User: The target is a cobalamin biosynthesis protein from Rhodobacterales.

Target sequence: MSDQTVILGMGFKSDAPLFALENAARAACDTTGLVPDVIATLTSKVGHPPFIALAEKLNARIIALAPDDIRGVPTPTASQRIQALFGTGSVAEAVAIAAIPGATLQESRKVSTDNTTTATATAALALAPRKTDK

Starting antibody Fv, with heavy (HC) and light (LC) chains each numbered sequentially: VH: QVQLVESGGGLVKPGGSLRLSCAASGFTFSNYEMSWVRQAPGKGLEWVGRIRSKQFGYTTDYAAPVKGRFTFSRDDSKNTLYLQMSSLKTEDTALYYCTTIDKIIREIDGLREYWGQGTLVTVSS VL: DIQMTQSPSSLSASVGDRVTITCRASQSVGSDLNWYQQKPGKAPKFLIYAADNLAGGVPSRFRGSGSGTDFTLTISSLQPEDFATYYCQQSLSSPYTFGQGTKVEIK

Structure prediction before any mutation:
């Protein structure tokens, strides 16, 4: 896939620590060995300092998605709470798909393994053609 | 470097039509959602609607007072956004701005939103 | 449609004052709330997004806070260039409605 952009989509709680984001990102990337070019999340989450730190570590550019950008995006995994809030089944999957024209999901939602009983970070991976810009 | 320049405003009688343009430069226009916001003289800001990028199928949303009378379109090859207005009313009198938000965060200190200077539409007998 | 109500409609303040403007949504918008500054004869300027994030190039004396239905814009030490009208806007779902504005005037 030499001519594609790798997109890491993330959803996380407002108090998620960097290691939770890192673990979710690693879980999403390890099965394919792909390295993200882009990391994407909601506009409301994009200012979270651990998320910014992860983007710097990955040398990935950040793309912010508004709630209306992900509303109605079909996702293979689903959360009743996320469906009620955002009109999609998974923030991580939806932002990965919506970040760049032509993006298709490669890895469905992965959850941080370092969490307590409640997941604090999720990640998904999508690929987009680099030649979508006109 | 980003510029948005509105044009096409003027005086029109109630029931008339007018087409506004917004010429864009300094960014990859086809990737950006575009919006119209208006401001009646001495009044506040009113969201008019938006047209999504090619990725989102160029879908449109309009505020209730203009639905059915205003139509947005865009020509990505010309980097131009259009607002076709019909059945104009005196309450449509306003300065019309086009705007877009830059959702890509790289070496910047936060999101940026770009606005044109506006074009005045006056609907009067 | 989500209605946005600002308070106060206007206020008078002196340079150096701490200024607080509030915005209430008719239903929860989570953190999807923007603030804008507008000076007479100028286009609005994007000030704060997602309730508490400074837009690019905005000075740190501006601060946003709140979530759900109640939001606040604070200017910690008012400067001469801050005399303007301020608008909130919800960005959760279209139509992206604005508040009616709060005019900050020199005392």
């Amino acid at each position: 896939m030499s001519d594609q952009t790798v997109i890491l989509g993330m959803g996380f709680k407002s108090d998620a620590p960097l290691f939770a984001l890192e673990n979710a990102a690693r879980a999403a990337c390890d099965t394919t060995g792909l390295v993200p070019d882009v990391i994407a999340t909601l506009t409301s989450k994009v200012g979270h300092p651990p998320f910014i730190a992860l983007a710097e570590k990955l040398n990935a550019r950040i793309i912010a998605l508004a709630p209306d950008d992900i509303r109605g995006v079909p996702t293979p995994t689903a959360s009743q709470r996320i469906q009620a809030l955002f009109g999609t089944g998974s923030v991580a999957e939806a932002v990965a798909i919506a970040a760049i024209p032509g993006a298709t999901l490669q890895e469905s939602r992965k959850v941080s393994t370092d969490n307590t009983t409640t997941a604090t970070a999720t990640a998904a991976l999508a690929l987009a053609p680099r030649k979508t810009d006109k | 470097q980003v510029q948005l320049v509105e044009s096409g405003g003027g005086l029109v009688k109630p029931g008339g039509s007018l087409r506004l343009s917004c010429a864009a430069s300094g960014f990859t226009f086809s990737n950006y959602e575009m919006s119209w916001v208006r401001q009646a003289p001495g009044k506040g800001l009113e969201w008019v609607g938006r047209i999504r990028s090619k990725q989102f199928g160029y879908t449109t949303d309009y505020a209730a007072p203009v639905k059915g009378r205003f139509t947005f379109s865009r020509d990505d090859s010309k980097n131009t956004l259009y607002l076709q207005m019909s059945s104009l009313k005196t309450e449509d009198t306003a300065l019309y701005y086009c705007t877009t938000i830059d959702k890509i965060i790289r070496e910047i200190d936060g999101l940026r939103e770009y606005w044109g200077q506006g074009t005045l539409v006056t609907v009067s007998s | 449609d989500i209605q946005m109500t600002q308070s106060p409609s206007s206020l008078s303040a002196s340079v150096g004052d701490r200024v607080t403007i509030t915005c209430r949504a008719s239903q929860s918008v989570g953190s999807d709330l923007n603030w804008y500054q507008q000076k007479p004869g100028k286009a609005p300027k994007f000030l704060i997004y997602a309730a508490d994030n400074l837009a690019g190039g905005v000075p740190s004396r501006f601060r946003g806070s709140g979530s759900g239905t109640d939001f606040t814009l604070t200017i910690s030490s008012l400067q001469p260039e801050d005399f303007a009208t301020y608008y909130c806007q919800q960005s959760l779902s279209s139509p992206y409605t604005f508040g009616q504005g709060t005019k900050v005037e020199i005392k």

Model: All structures and binding outcomes here are computed predictions, and none has been measured.

User: Would leucine in place of HC Ile105 make the binder better?

Model: Probably, yes. In CDR-H3, isoleucine rests against target Val46 and Ile62 and forms a backbone-to-backbone hydrogen bond with Ile62. Leucine keeps both Ile62 contacts, while HC Leu111 takes over at Val46. HC Arg52 gains a salt bridge to target Asp68, though HC Glu33 nears that same negative charge and the LC loses contacts with target Pro67 and Arg71. Leucine's shape may suit this hydrophobic patch better, but the mixed changes leave the cause open. The edit enters the working design.

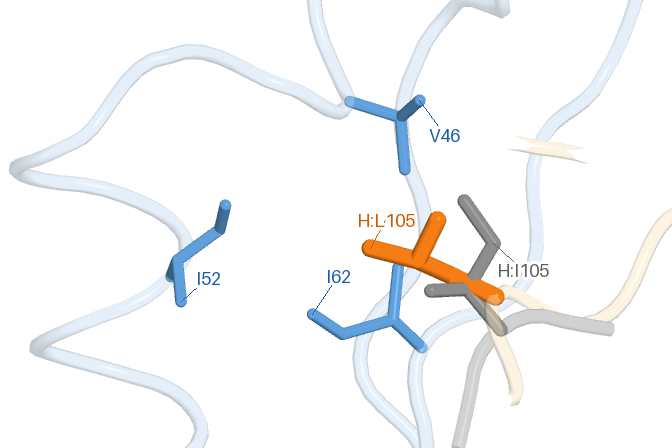
Leucine in place of HC Ile105 beside target Val46, Ile52 and Ile62, with the old side chain gray, the new one orange and the target blue. Throughout, dashed lines are the polar contacts of just the one model drawn; a bond that most other predictions lack is treated as absent in the text.

User: Does leucine in place of HC Arg52 loosen the hold on the target?

Model: Yes, the predicted hold is greatly reduced. This CDR-H2 arginine pairs with the charge of target Asp68 and hydrogen-bonds to its backbone. Leucine's side chain can do neither, which may be why no reliable bound structure emerges. Arginine stays.

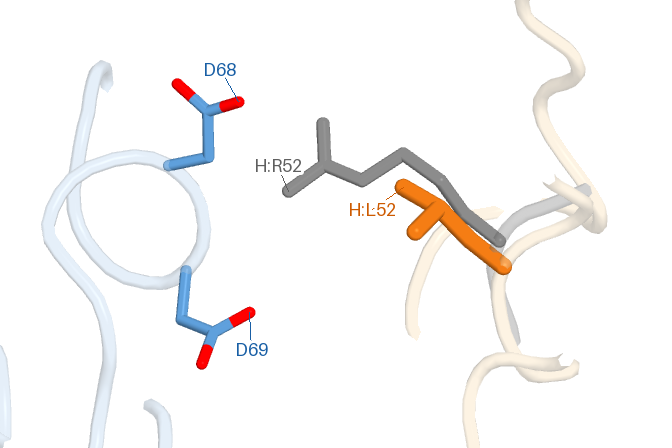
Leucine in place of HC Arg52, near target Asp68 and Asp69.

User: What is your best estimate for lysine in place of HC Gln55: does it strengthen, weaken or preserve binding?

Model: It weakens binding sharply, by this estimate. The CDR-H2 glutamine hydrogen-bonds to the backbone of target Ala98 and lies against Pro101. The lysine variant cannot be placed with confidence. A neutral amide plausibly suits this largely nonpolar stretch better than a longer, charged side chain, so glutamine remains.

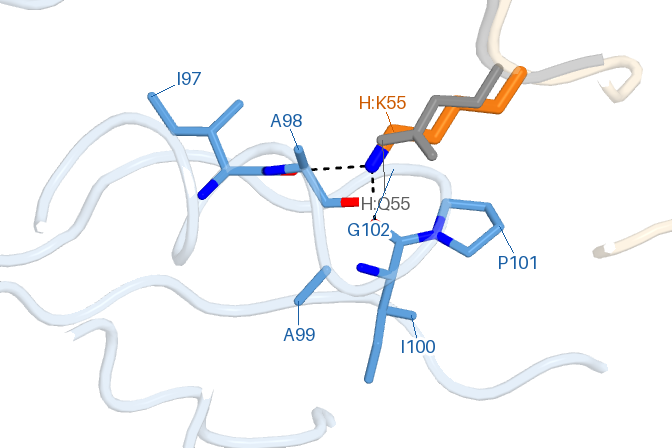
Lysine in place of HC Gln55, alongside target Ile97 through Gly102.

User: With proline in place of HC Arg106, what would you anticipate?

Model: A large predicted decline, with no convincing binding arrangement. Arginine only grazes target Lys134, so its contacts explain little. Proline restricts the backbone and lacks an amide hydrogen, so it may distort CDR-H3 right beside HC Leu105. The edit is dropped.

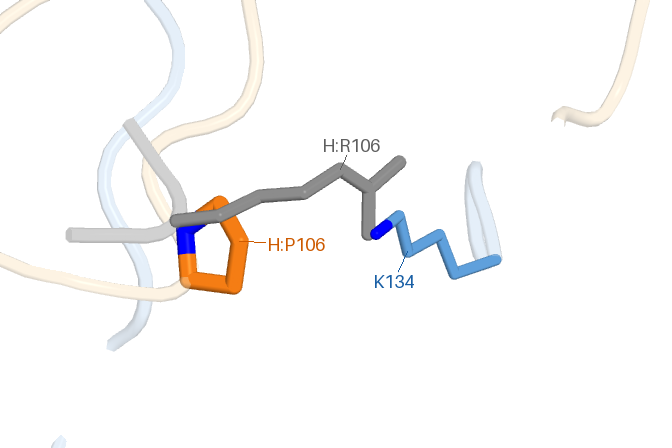
Proline in place of HC Arg106, near target Lys134.

User: Does the variant with glutamate in place of HC Thr28 lose affinity?

Model: No, predicted affinity is about the same. This CDR-H1 threonine brushes target Thr132, Asp133 and Lys134, and glutamate finds no lasting partner. Elsewhere, LC Leu92 regains its hydrogen bond to target Arg71, while the HC Arg52 salt bridge and the HC Glu33 charge clash with target Asp68 both disappear. The position looks peripheral, and the working design keeps threonine.

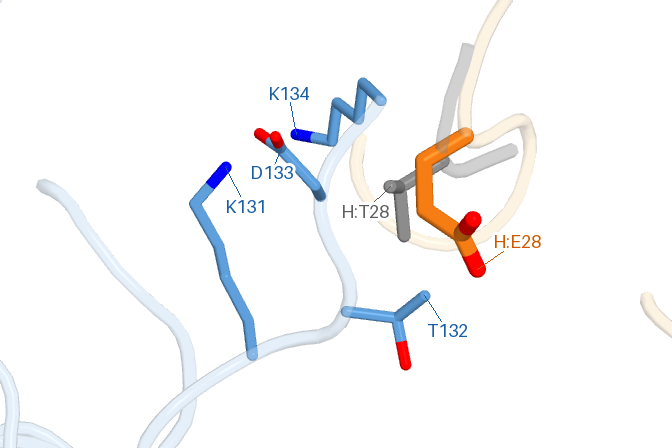
Glutamate in place of HC Thr28, near target Lys131 through Lys134.

User: Would glutamate in place of HC Ile104 improve the binder?

Model: Probably, yes. Isoleucine in CDR-H3 simply leans on target Arg61. Glutamate keeps that contact and adds a salt bridge, the likely source of the gain. LC Asp32 and LC Leu92 also return to target Pro67, and LC Ser94 hydrogen-bonds to target Asp68. HC Leu111 leaves target Val46, and the charge interactions of HC Arg52 and HC Glu33 with Asp68 fade. Glutamate joins HC Leu105 in the working design.

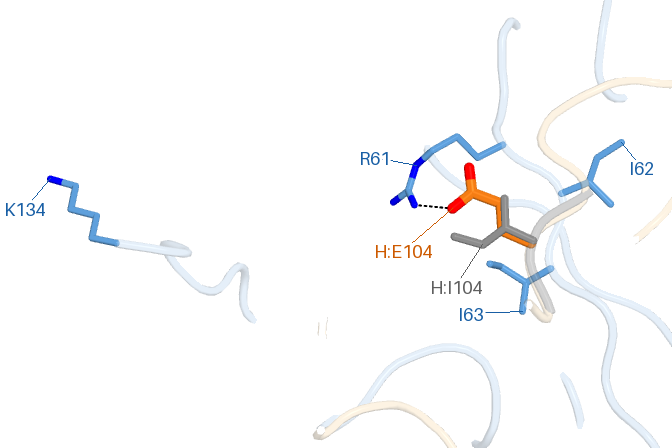
Glutamate in place of HC Ile104, with target Arg61, Ile62, Ile63 and Lys134.

User: Does valine in place of HC Phe56 reduce the binder's grip?

Model: Yes, the modelled grip is far weaker. The CDR-H2 ring lies against target Asp69, and with valine the prediction settles on no dependable complex. Valine is probably too short to cover the same surface. Phenylalanine is retained.

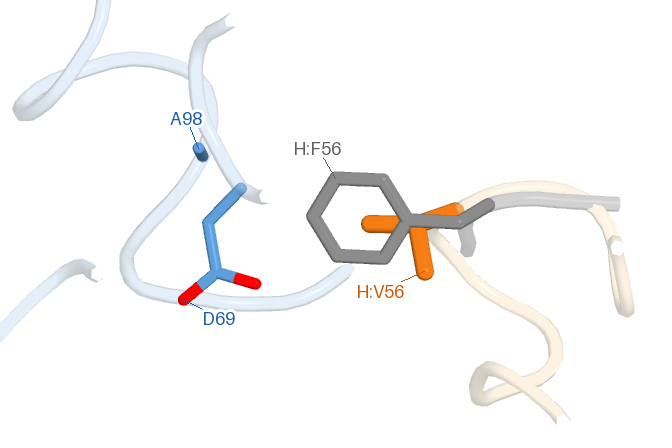
Valine in place of HC Phe56, overlaid on the earlier pose near target Asp69 and Ala98.

User: Does isoleucine in place of HC Leu105 strengthen, weaken or preserve binding?

Model: It weakens binding greatly, by this estimate. The restored isoleucine keeps the packing and backbone bond with target Ile62 and even adds Val46, so the contacts do not explain the drop. Still, leucine is now favored both with and without HC Glu104, perhaps because it branches farther from the backbone. Leucine stays.

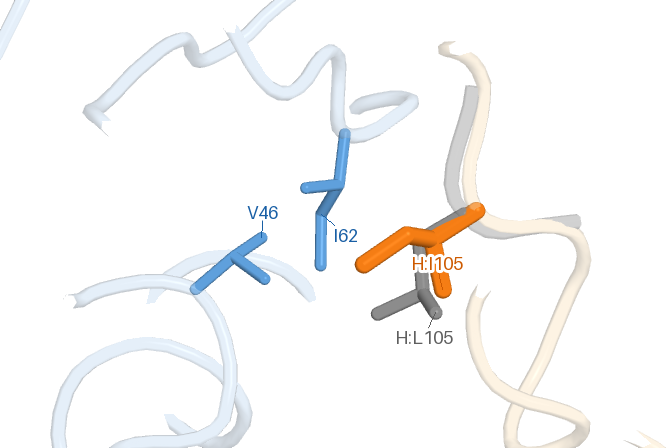
Isoleucine in place of HC Leu105, beside target Val46 and Ile62.

User: What would you expect from leucine in place of LC Ala50?

Model: A steep decline in predicted binding. This CDR-L2 alanine sits against target Ser44. Leucine meets Thr43 instead, and the antibody docks differently. That suggests too little room for a bulky side chain in the original arrangement, so alanine is kept.

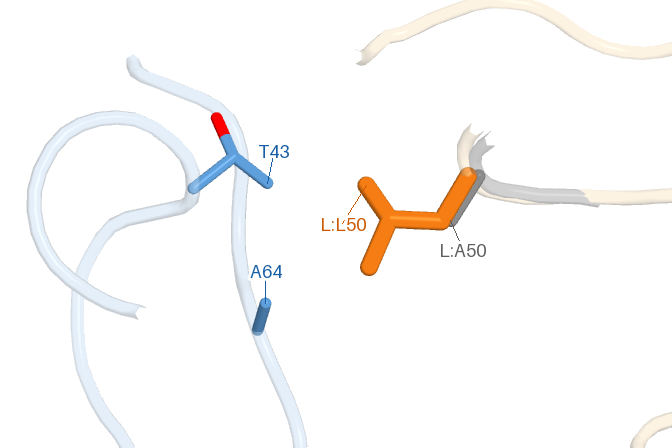
Leucine in place of LC Ala50 near target Thr43 and Ala64, with the old binder overlaid on the new pose.

User: Does valine in place of LC Tyr49 cost affinity?

Model: Yes, much of the predicted affinity is lost. Although it belongs to the framework, tyrosine presses on Thr43 in a target helix. With valine, no trustworthy docking is found, possibly because it cannot reach as far as the ring. Tyrosine remains.

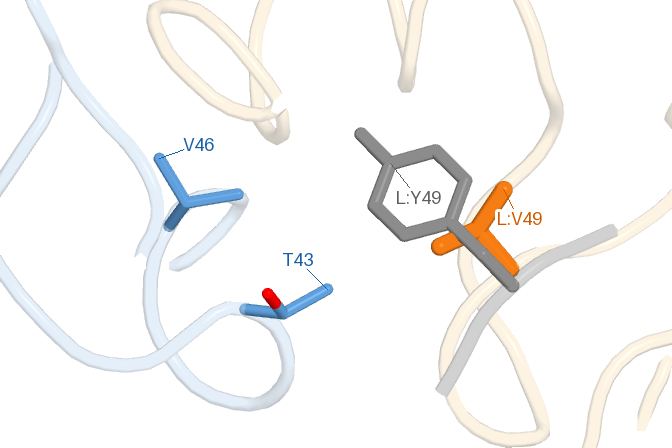
Valine in place of LC Tyr49, overlaid on the earlier pose near target Thr43 and Val46.

User: Would aspartate in place of HC Asn31 make the binder better?

Model: Probably, yes. The CDR-H1 asparagine only skims target Pro101, whereas aspartate forms a salt bridge with target Lys131. HC Leu111 also regains target Val46. Aspartate is nearly the same size as asparagine, so the new charge pair is the likeliest explanation. It joins the working design.

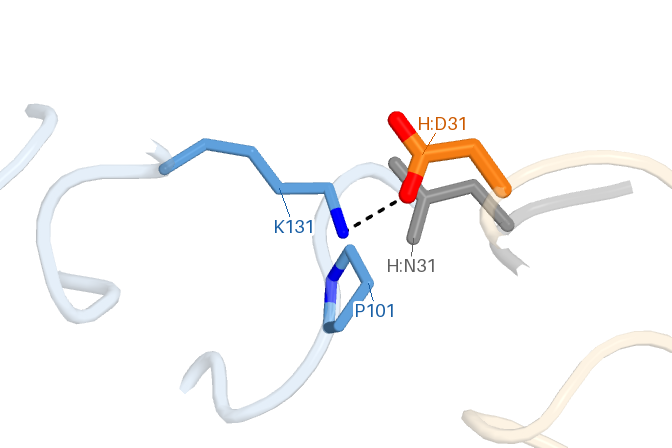
Aspartate in place of HC Asn31, near target Pro101 and Lys131.

User: Does aspartate in place of LC Ser31 weaken the hold?

Model: Yes, the computed hold is reduced. At this CDR-L1 position both residues make only glancing contact with target Ser44, and LC Tyr96 loses its packing against target Asp68. Aspartate brings a charge without gaining a partner, which may be costly, though the contacts give no firm explanation. Serine stays.

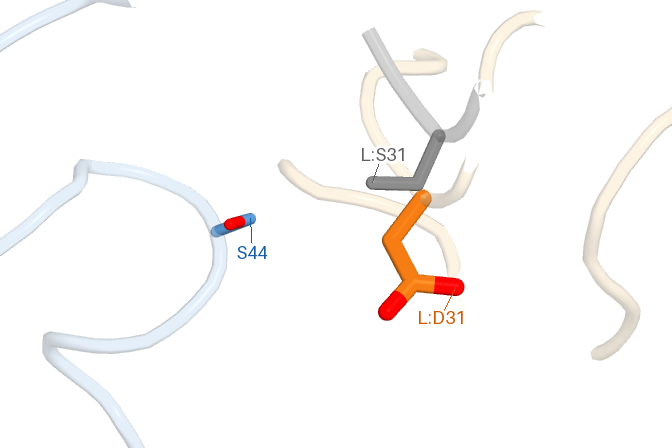
Aspartate in place of LC Ser31, near target Ser44.

User: What is your estimate for lysine in place of HC Asp31?

Model: It weakens binding, by this estimate. The salt bridge to target Lys131 disappears, and lysine makes no stable contact. HC Lys103 gains a salt bridge to target Asp69 but leaves Ile63, and HC Leu111 leaves target Val46. Aspartate outperforming both asparagine and lysine suggests that negative charge is what helps here. It is retained.

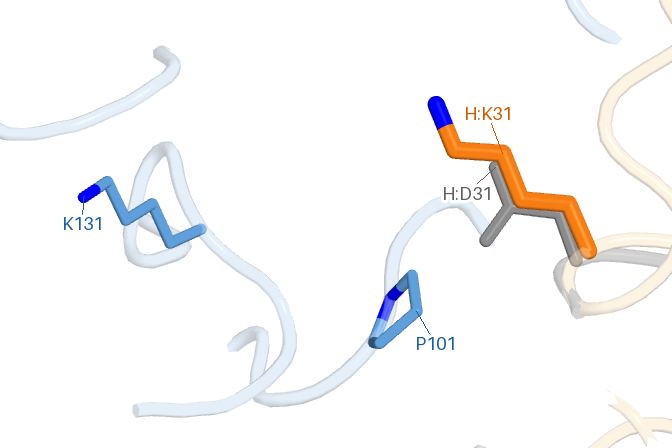
Lysine in place of HC Asp31, near target Pro101 and Lys131.

User: What do you anticipate with arginine in place of HC Glu104?

Model: A large predicted decline. Glutamate lies against target Arg61 and Ile63 and pairs with the charge of Arg61. Arginine loses these contacts and sets one positive charge beside another. Repulsion would fit the order at this position, with glutamate ahead of isoleucine and well ahead of arginine. Glutamate stays.

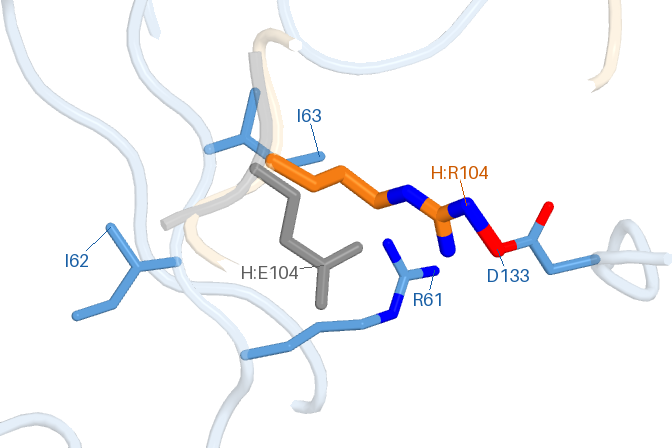
Arginine in place of HC Glu104, with target Arg61, Ile62, Ile63 and Asp133.

User: Which design is best overall, and what does this target want?

Model: The working design with HC Asp31, HC Glu104 and HC Leu105 is predicted to bind far better than the start, with a confidently modelled interface.

Final sequence: VH: QVQLVESGGGLVKPGGSLRLSCAASGFTFSDYEMSWVRQAPGKGLEWVGRIRSKQFGYTTDYAAPVKGRFTFSRDDSKNTLYLQMSSLKTEDTALYYCTTIDKELREIDGLREYWGQGTLVTVSS VL: DIQMTQSPSSLSASVGDRVTITCRASQSVGSDLNWYQQKPGKAPKFLIYAADNLAGGVPSRFRGSGSGTDFTLTISSLQPEDFATYYCQQSLSSPYTFGQGTKVEIK

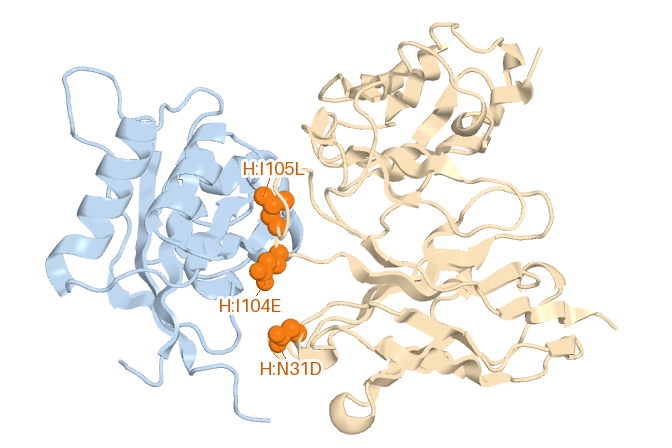
The whole final complex, with the target pale blue, the binder pale orange and the changed side chains as orange spheres.

The predictions favor a CDR-H3 that follows the target strand from Arg61 to Ala64, with backbone hydrogen bonds from HC Lys103 and HC Leu105. Leucine is preferred at HC 105, against hydrophobic target Val46, Ile52 and Ile62. Acidic side chains are favored where they reach a positive partner: HC 104 with target Arg61, and HC 31 with target Lys131.

Target Asp68 is held by HC Arg50, HC Arg52, LC Ser94 and LC Tyr96, although only Arg52 is tested. The predictions also favor glutamine at HC 55, aromatic rings at HC 56 and LC 49, and a small residue at LC 50. They argue against positive charge at HC 31, 55 or 104, isoleucine at HC 105 and proline at HC 106. Acids without a partner bring no predicted benefit, changing little at HC 28 and doing harm at LC 31.